Client: The target is a DUF402 domain-containing protein from an Anaerolineales bacterium.

Target sequence: MRPRATAQSWRIKPMPAQTHALLIAGTYSSQEMQQIALGFIPVDQQDRWFLYFADGWLHVHRSWTGTCIFQLQLTPAEDGGFQTETLIVNRDPAEYRMTDDEYNVALVSYLIDHLLLNRFAELPLPGKMSDADAARHRQHVMGSKPGGSIRLNIVNGQ

Starting minibinder: HKLSEKEKKEKEARLKANKASVLKQLKELADLFGGDNGEGALERENKLNKARSLAKDPKSTMDQIIAALKELVAAYQKGGFDVTENVQ

This is the structural model for those sequences.
């Protein structure tokens, strides 16, 4: 079982005052919520996200900047599971420029499925993209392993 | 042995070219591993900035630059990056 993330597990910034809130429908079983509550602590530089759950909210941050992108409210349901309610989205254009509600709902759902539940999920795309643009989008949003190598060739001169 | 004026100018031109090559390679390294926010990322950023500063400084020697580059390479290797140096 991976270590439980807390607000102190990574460097974070607060959600700014400029936000957009929406209601989303969704449920998670008690077993799924056990995994969601663990959050996600980045392991290497390819991990672009830090997630932690506290006080009924899943906080979703970019790992590199600490910027808070989403806060998702999860409340107990009668069957021992949890249901989603409010999604708060960062709307400070200096920090986050995606304003498409459908894309943002799909992205937070993807992050939960992929990072927290270890499930296959398809990364949402903001509109039509060529294959090359889609690859760049995925690299920006989710990163890639730091592949490749570099040798610095230095000439000292006489 | 004393250097001629021609030899001094040639040495200065080679030093300037070698520093420019270092700056180009540091850009390539930063581009390849950009967005580094893992453990030790601040140390790597500091070592990168030191090497850049030395390579831009007309008073620096290649020995000073090489020492900074070795520290930079070591910091990247501690983070698990495949970075090496070859000094000629």
């Amino acid at each position: 079982m991976r270590p439980r993330a807390t607000a102190q597990s990574w460097r974070i910034k607060p959600m700014p005052a400029q936000t957009h809130a929406l209601l989303i429908a969704g449920t998670y079983s008690s077993q799924e919520m056990q995994q969601i509550a663990l959050g996600f602590i980045p392991v290497d530089q390819q991990d672009r996200w830090f997630l932690y759950f506290a006080d009924g909210w899943l906080h979703v941050h970019r790992s590199w900047t600490g910027t808070c992108i989403f806060q998702l409210q999860l409340t107990p349901a009668e069957d021992g599971g949890f249901q989603t309610e409010t999604l708060i989205v960062n709307r400070d254009p200096a920090e986050y420029r995606m304003t498409d509600d459908e894309y943002n709902v799909a992205l937070v759902s993807y992050l939960i499925d992929h990072l927290l539940l270890n499930r296959f999920a398809e990364l949402p795309l903001p509109g039509k993209m060529s294959d090359a643009d889609a690859a760049r989008h995925r690299q920006h949003v989710m990163g890639s392993k730091p592949g490749g190598s570099i040798r610095l060739n230095i000439v000292n001169g006489q | 042995h004393k250097l001629s004026e021609k030899e001094k100018k040639e040495k200065e031109a080679r030093l300037k070219a070698n520093k420019a090559s270092v700056l180009k390679q540091l850009k390539e390294l930063a581009d390849l591993f950009g967005g580094d926010n893992g453990e030790g990322a601040l140390e790597r950023e500091n070592k990168l900035n030191k090497a850049r500063s030395l390579a831009k400084d007309p008073k620096s020697t290649m020995d000073q630059i090489i020492a900074a580059l070795k520290e930079l390479v070591a910091a990247y290797q501690k983070g698990g990056f495949d970075v090496t140096e070859n000094v000629q």

Consultant: Every structure and outcome here is a computed prediction, not a measurement.

Client: What does V22D+T84F do to the binder?

Consultant: It is predicted to weaken binding, so the starting design remains our reference, the best so far. Val22 in the first helix becomes charged, and Thr84 in the strand becomes aromatic. Neither design docks reliably, so contacts cannot explain the loss.

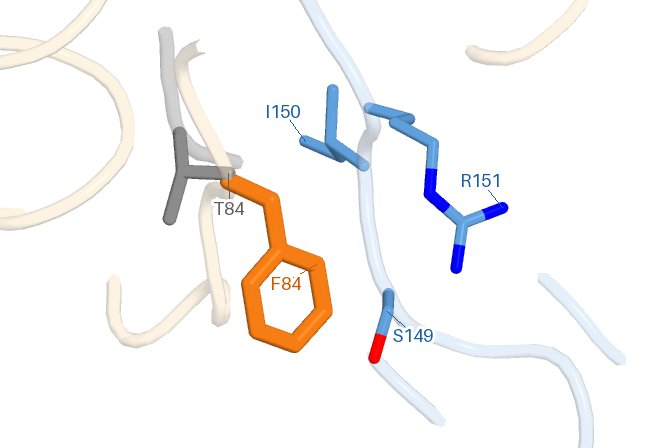
T84F near target Ser149, Ile150 and Arg151, with the old binder overlaid on the new pose, the old side chain gray, the new orange and target residues blue. In every panel, a dashed line is a polar contact in that particular model; the text goes by what most predictions agree on, which may be fewer bonds.

Client: And L29I+E85V?

Consultant: Predicted binding is about the same. Leu29 in the first helix changes its branching, while Glu85 in the strand trades its charge for a small hydrophobic group. The binder's placement stays uncertain, and neither mutation is kept.

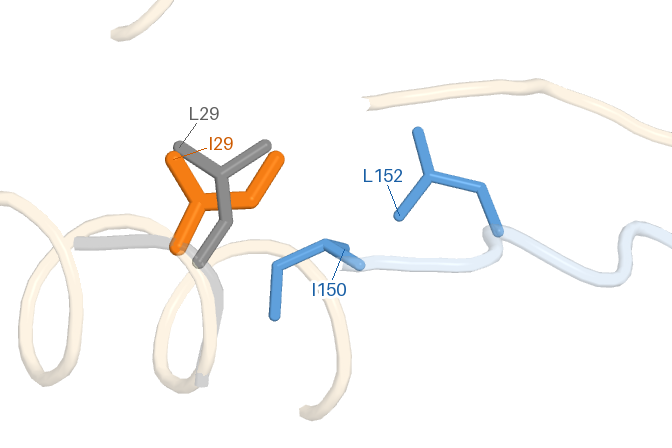
L29I beside target Ile150 and Leu152, with the old binder overlaid on the new pose.

Client: What about N37L, in the binder's loop?

Consultant: It makes little difference to modelled binding. Replacing a polar amide with a similarly sized hydrocarbon yields no dependable interface.

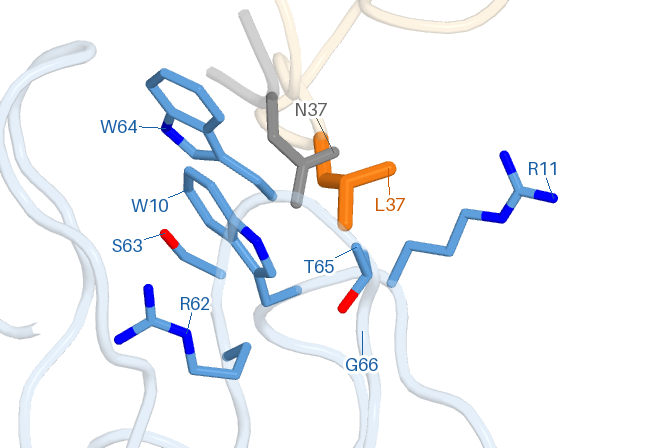
N37L with target Trp10, Arg62 and Trp64.

Client: How does N18Q+F81Y+T84S fare?

Consultant: Binding is expected to hold level. All three mutations are conservative: a longer amide in the first helix, an added hydroxyl on a loop aromatic, and a methyl removed in the strand. Docking remains unresolved.

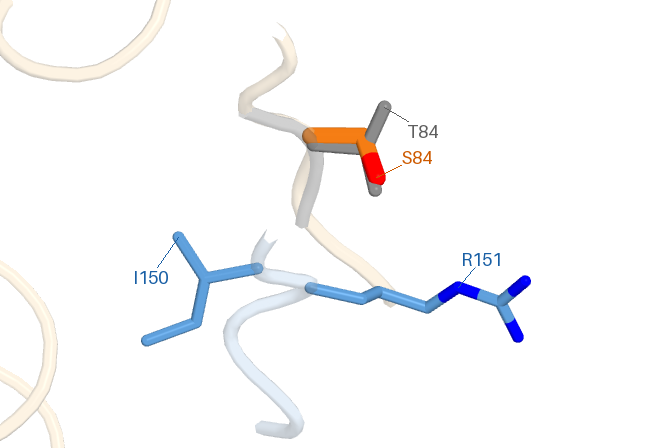
T84S near target Ile150 and Arg151, with the old binder superposed on the new pose.

Client: And N86M, in the binder's strand?

Consultant: No real change in binding is predicted. Methionine replaces a hydrogen-bonding amide with a flexible nonpolar chain, but there are no trustworthy contacts to compare.

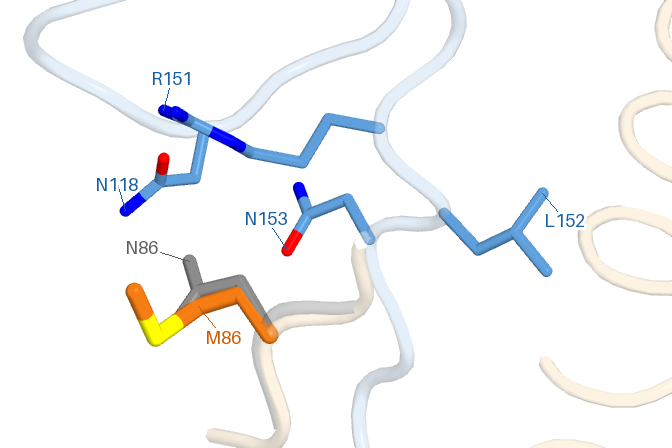
N86M near target Arg151, Leu152 and Asn153, with the old binder overlaid on the new pose.

Client: What does V22I do?

Consultant: It leaves predicted binding about where it was. The first helix gains one carbon at an already hydrophobic position, and the binder still finds no definite site.

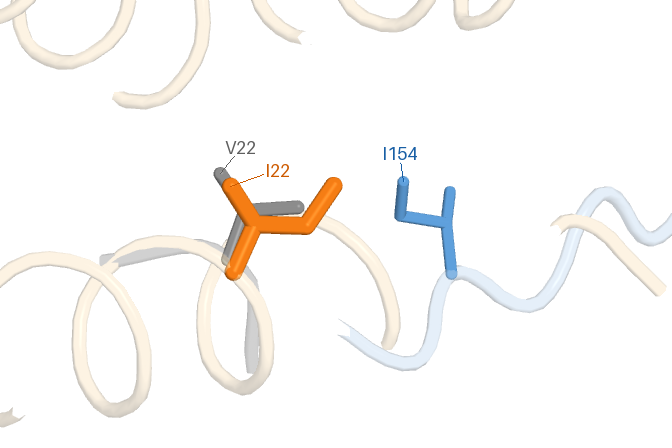
V22I beside target Ile154, with the old binder superposed on the new pose.

Client: What about Q25Y+T84R?

Consultant: This pair is predicted to weaken binding and is dropped. It puts a ring on the first helix and a positive charge on the strand. Both variants with a bulky residue at 84 do worse, unlike the one with serine, so size may matter there, though each carries other mutations and none docks reliably.

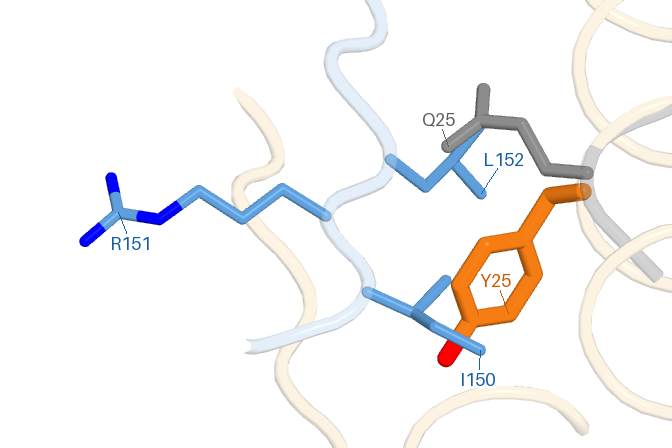
Q25Y near target Ile150, Arg151 and Leu152, with the old binder overlaid on the new pose.

Client: And E85R?

Consultant: Computed binding is essentially unchanged. Reversing this charge on the strand leaves the placement ambiguous, and the starting design is still the reference.

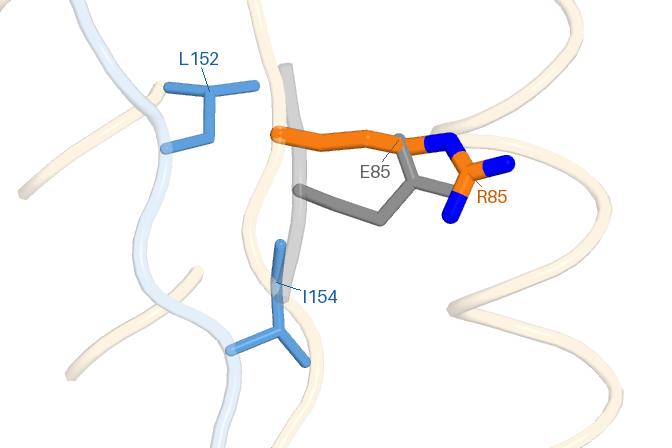
E85R with target Leu152 and Ile154.

Client: How about N37K+E85L?

Consultant: Together they are predicted to strengthen binding, and this variant becomes the reference. The binder now has a defined position. Its Leu85 rests against target Leu152, while its Lys37 just grazes target Arg97 and Met98.

Pairing two leucines plausibly shelters hydrophobic surface that glutamate or arginine would suit poorly, and the valine tried earlier may be too short. Still, neither mutation appears alone, so the credit cannot be divided.

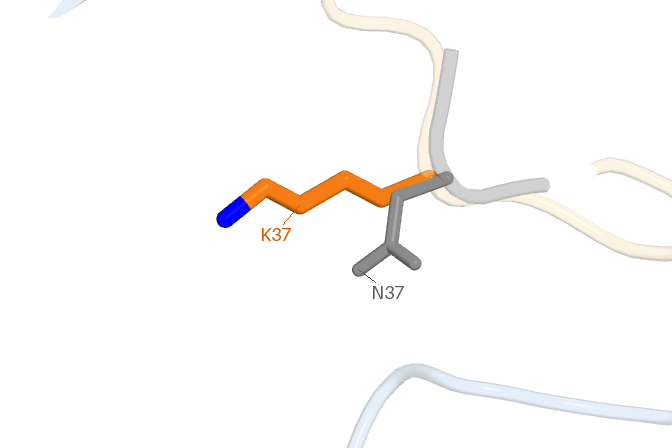
N37K, with the old binder overlaid on the new pose and no target residue near enough to draw.

Client: What happens with K37E+K78F+G80H?

Consultant: Weaker binding is predicted, so the reference stands. In it, binder Lys37 brushes target Arg97 and Met98, Lys78 in the third helix skims target Trp64 and Thr65, and the backbone of loop residue Gly80 hydrogen-bonds to target Arg48 and Gln139. The variant no longer docks convincingly. Histidine may disfavor a backbone shape that glycine allows, but either lysine replacement could also contribute.

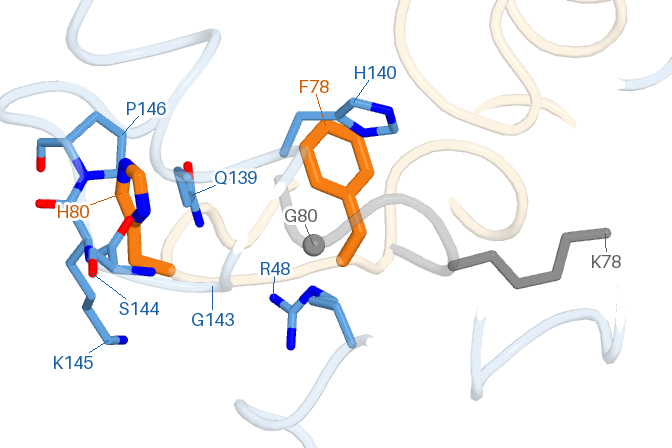
G80H and K78F near target Arg48, Gln139 and His140, with the variant overlaid on the reference pose.

Client: And V22Y+I66Y?

Consultant: These are predicted to weaken binding and are not kept. Binder Val22 and Ile66, on the first and third helices, both press on target Ile154, and Ile66 also meets target Asn156. With two tyrosines, the placement becomes uncertain. The rings probably crowd a space suited to smaller aliphatic groups, or disturb how the helices fit together.

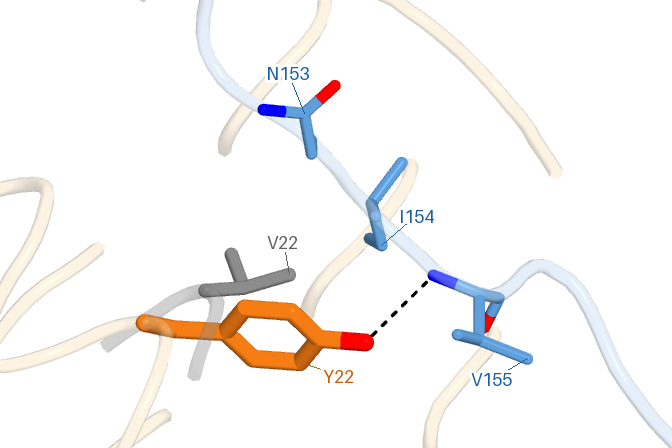
V22Y with target Asn153, Ile154 and Val155.

Client: What about F81D+D82F?

Consultant: The swap is predicted to weaken binding, leaving the reference in place. Binder Phe81 lies against target His140, while Asp82, in the strand, contacts target Ser149 and pairs its backbone with that of target Ile150. No reliable interface survives the exchange. Since composition is unchanged, the location of the ring and the acid seems to be what matters.

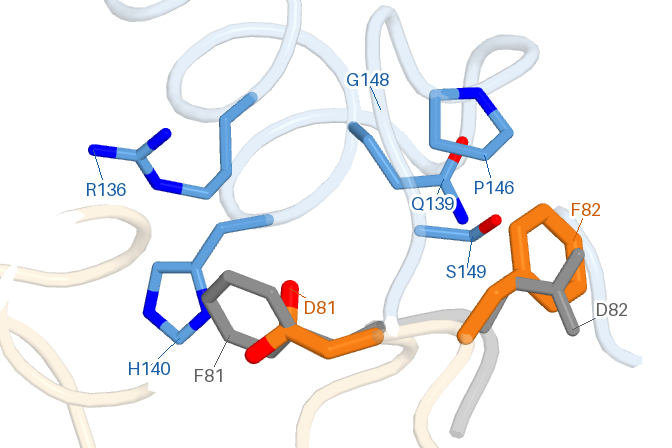
F81D and D82F with target Arg136, His140 and Ser149.

Client: How does N18R+L42T+V83M do?

Consultant: It is predicted to strengthen binding greatly, and all three mutations carry forward. In the first helix, Arg18 keeps asparagine's contact with target Val155, adds Asn156 and hydrogen-bonds to the Gly157 backbone. In the second helix, Leu42 only skimmed target Pro93, Ala94 and Arg97, whereas Thr42 hydrogen-bonds to the Pro93 backbone and sits against Ala94. Met83, like valine, rests on target Ile150.

Elsewhere, binder Phe33 gains contact with target Ile150, and Lys37 settles against target Arg97, with a hydrogen bond between their backbones. Binder Val22 and Leu29 lose their contacts with target Ile154 and Leu152, respectively, and Leu32 loses a backbone hydrogen bond to target Arg136. Offering donors to the target's loop backbones may explain the gain, but no single mutation can be credited.

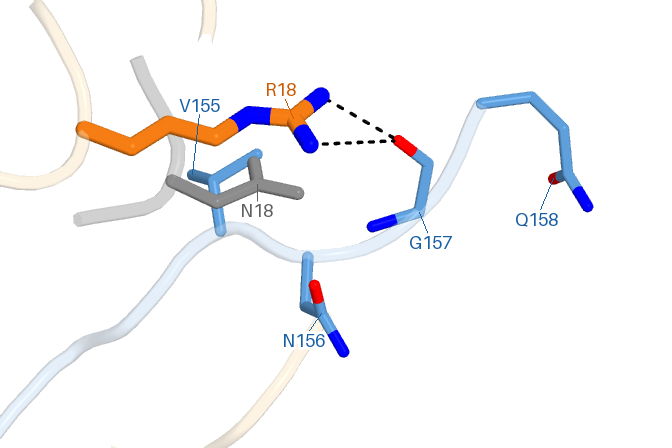
N18R with target Val155, Asn156, Gly157 and Gln158.

Client: What does L32G do, in the binder's first helix?

Consultant: This mutation is predicted to strengthen binding and joins the reference. Leu32 leaned on target Arg136 and Ile150, while glycine makes only glancing contact with Asp133 and Arg136. Binder Met83 now also reaches target Leu152. Meanwhile, binder Thr42 and Lys78 lose their packing against target Ala94 and Thr65, and Gly80 loses its backbone hydrogen bond to target Gln139.

Glycine usually destabilizes a helix, and these contacts do not clearly explain the gain. Removing the leucine may let the target strand settle closer to Met83.

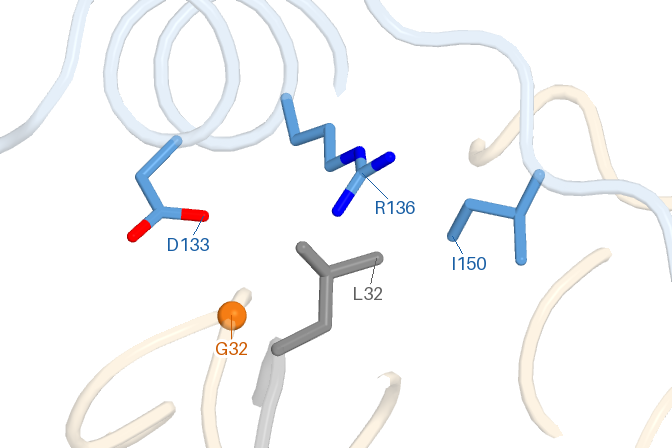
L32G with target Asp133, Arg136 and Ile150.

Client: And F33H+L69I+D82N?

Consultant: Predicted binding weakens sharply, and the variant is discarded. In the first helix, His33 still meets target Arg136 and also touches Ile150, but lacks the backbone hydrogen bond Phe33 made to Asp133. In the third helix, Ile69 contacts target Ile154 as leucine did. Asn82 keeps its backbone pairing with target Ile150 and its contact with Ser149, but loses the hydrogen bond to that serine.

Binder Glu39 also loses a backbone hydrogen bond to target His140, and Met83 leaves target Leu152, though Asp63 gains a hydrogen bond to target Asn156. Several small losses may add up, with no one mutation clearly responsible.

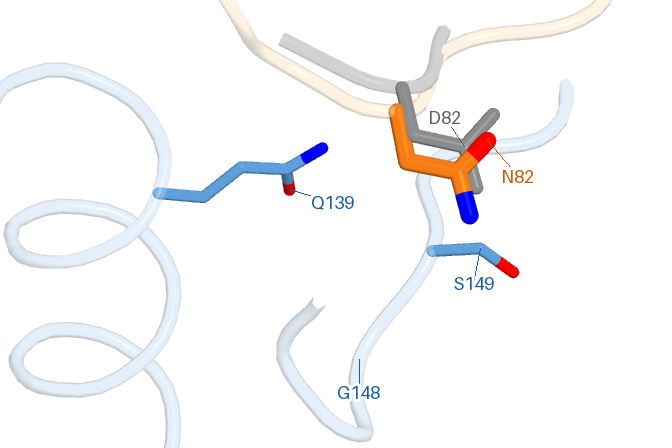
D82N with target Gln139, Gly148 and Ser149.

Client: What about M83D?

Consultant: On its own, it is predicted to weaken binding severely, so methionine stays. Met83 spans target Ile150 and Leu152, and with aspartate the binder has no credible placement. The likely reason is that a short, charged side chain cannot cover this hydrophobic surface and is costly to remove from water. Valine and methionine, both nonpolar, each allow a defined interface.

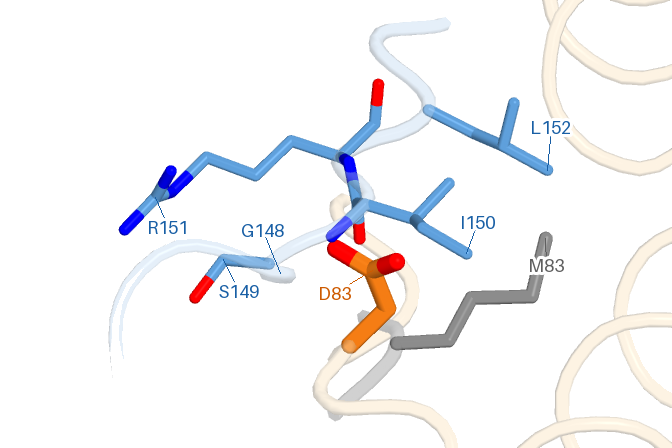
M83D near target Ile150 and Leu152, with the variant overlaid on the reference pose.

Client: And D82E?

Consultant: Much weaker binding is predicted, and aspartate is retained. Glu82 still touches target Ser149 but loses both the hydrogen bond to it and the backbone pairing with Ile150. It pairs instead with the backbone of target Val43, and lies near the like charge of target Asp44. Binder Met83 also loses target Leu152. One extra methylene apparently spoils the fit at this end of the strand, even with the charge conserved.

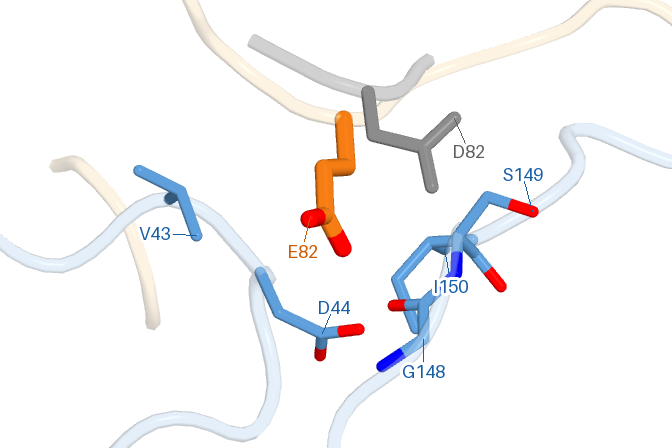
D82E near target Val43, Asp44 and Ser149, with the old binder overlaid on the new pose.

Client: How does K37D+E39Q+F81W fare?

Consultant: These loop mutations are predicted to weaken binding substantially and are not kept. In the reference, Lys37 lies along target Arg97 and Met98, bonding backbone to backbone. Glu39 nestles among target Arg62, Thr65, Thr67 and Ile69, forming a salt bridge with the arginine and hydrogen bonds with both threonines. Phe81 rests on target Arg136 and His140.

The variant cannot be placed with confidence. Glutamine cannot form that salt bridge, a plausible cause, but the reversed charge at 37 or the larger ring at 81 could matter as much.

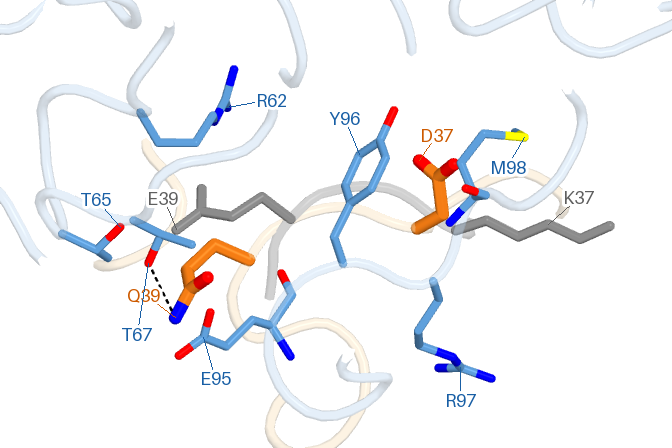
E39Q and K37D with target Arg62, Thr65, Thr67, Arg97 and Met98.

Client: Which design is best overall?

Consultant: The one carrying N18R+L32G+N37K+L42T+V83M+E85L. Its interface is confidently modelled, and it is predicted to bind far more strongly than the starting design.

Final sequence: HKLSEKEKKEKEARLKARKASVLKQLKELADGFGGDKGEGATERENKLNKARSLAKDPKSTMDQIIAALKELVAAYQKGGFDMTLNVQ

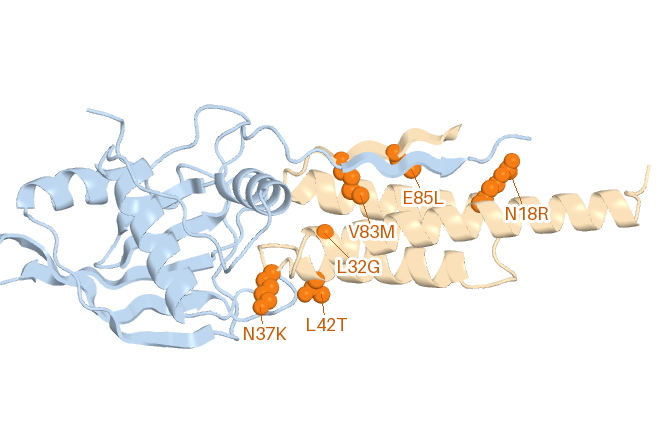
The whole final complex, with the target pale blue, the binder pale orange and side chains that differ from the start as orange spheres.

Client: So what does this target want from a binder?

Consultant: The predictions favor a strand that pairs with the target's stretch from Ile150 to Gly157, here through the backbones of binder Asp82, Thr84, Asn86 and Gln88. They also favor nonpolar cover for that stretch: binder Leu29, Tyr76 and Met83 on target Ile150, Met83 and Leu85 on target Leu152, and Ile66 and Leu69 on target Ile154.

Around this core, the favored binder sets its acids Glu39 and Glu45 against target Arg62 and Arg97, and its Phe33 and Phe81 rings against the target helix carrying Arg136. Binder Arg18, Thr42 and the backbone of Lys37 hydrogen-bond to the backbone of target loops.

Single mutations give the clearest guidance: the predictions prefer glycine to leucine at binder position 32, aspartate to glutamate at 82, and methionine to aspartate at 83. More tentatively, because these mutations come in groups, they argue against tyrosines at 22 and 66, bulk at 80 or 84, an acid at 37, and replacing Phe33, Glu39 or Phe81.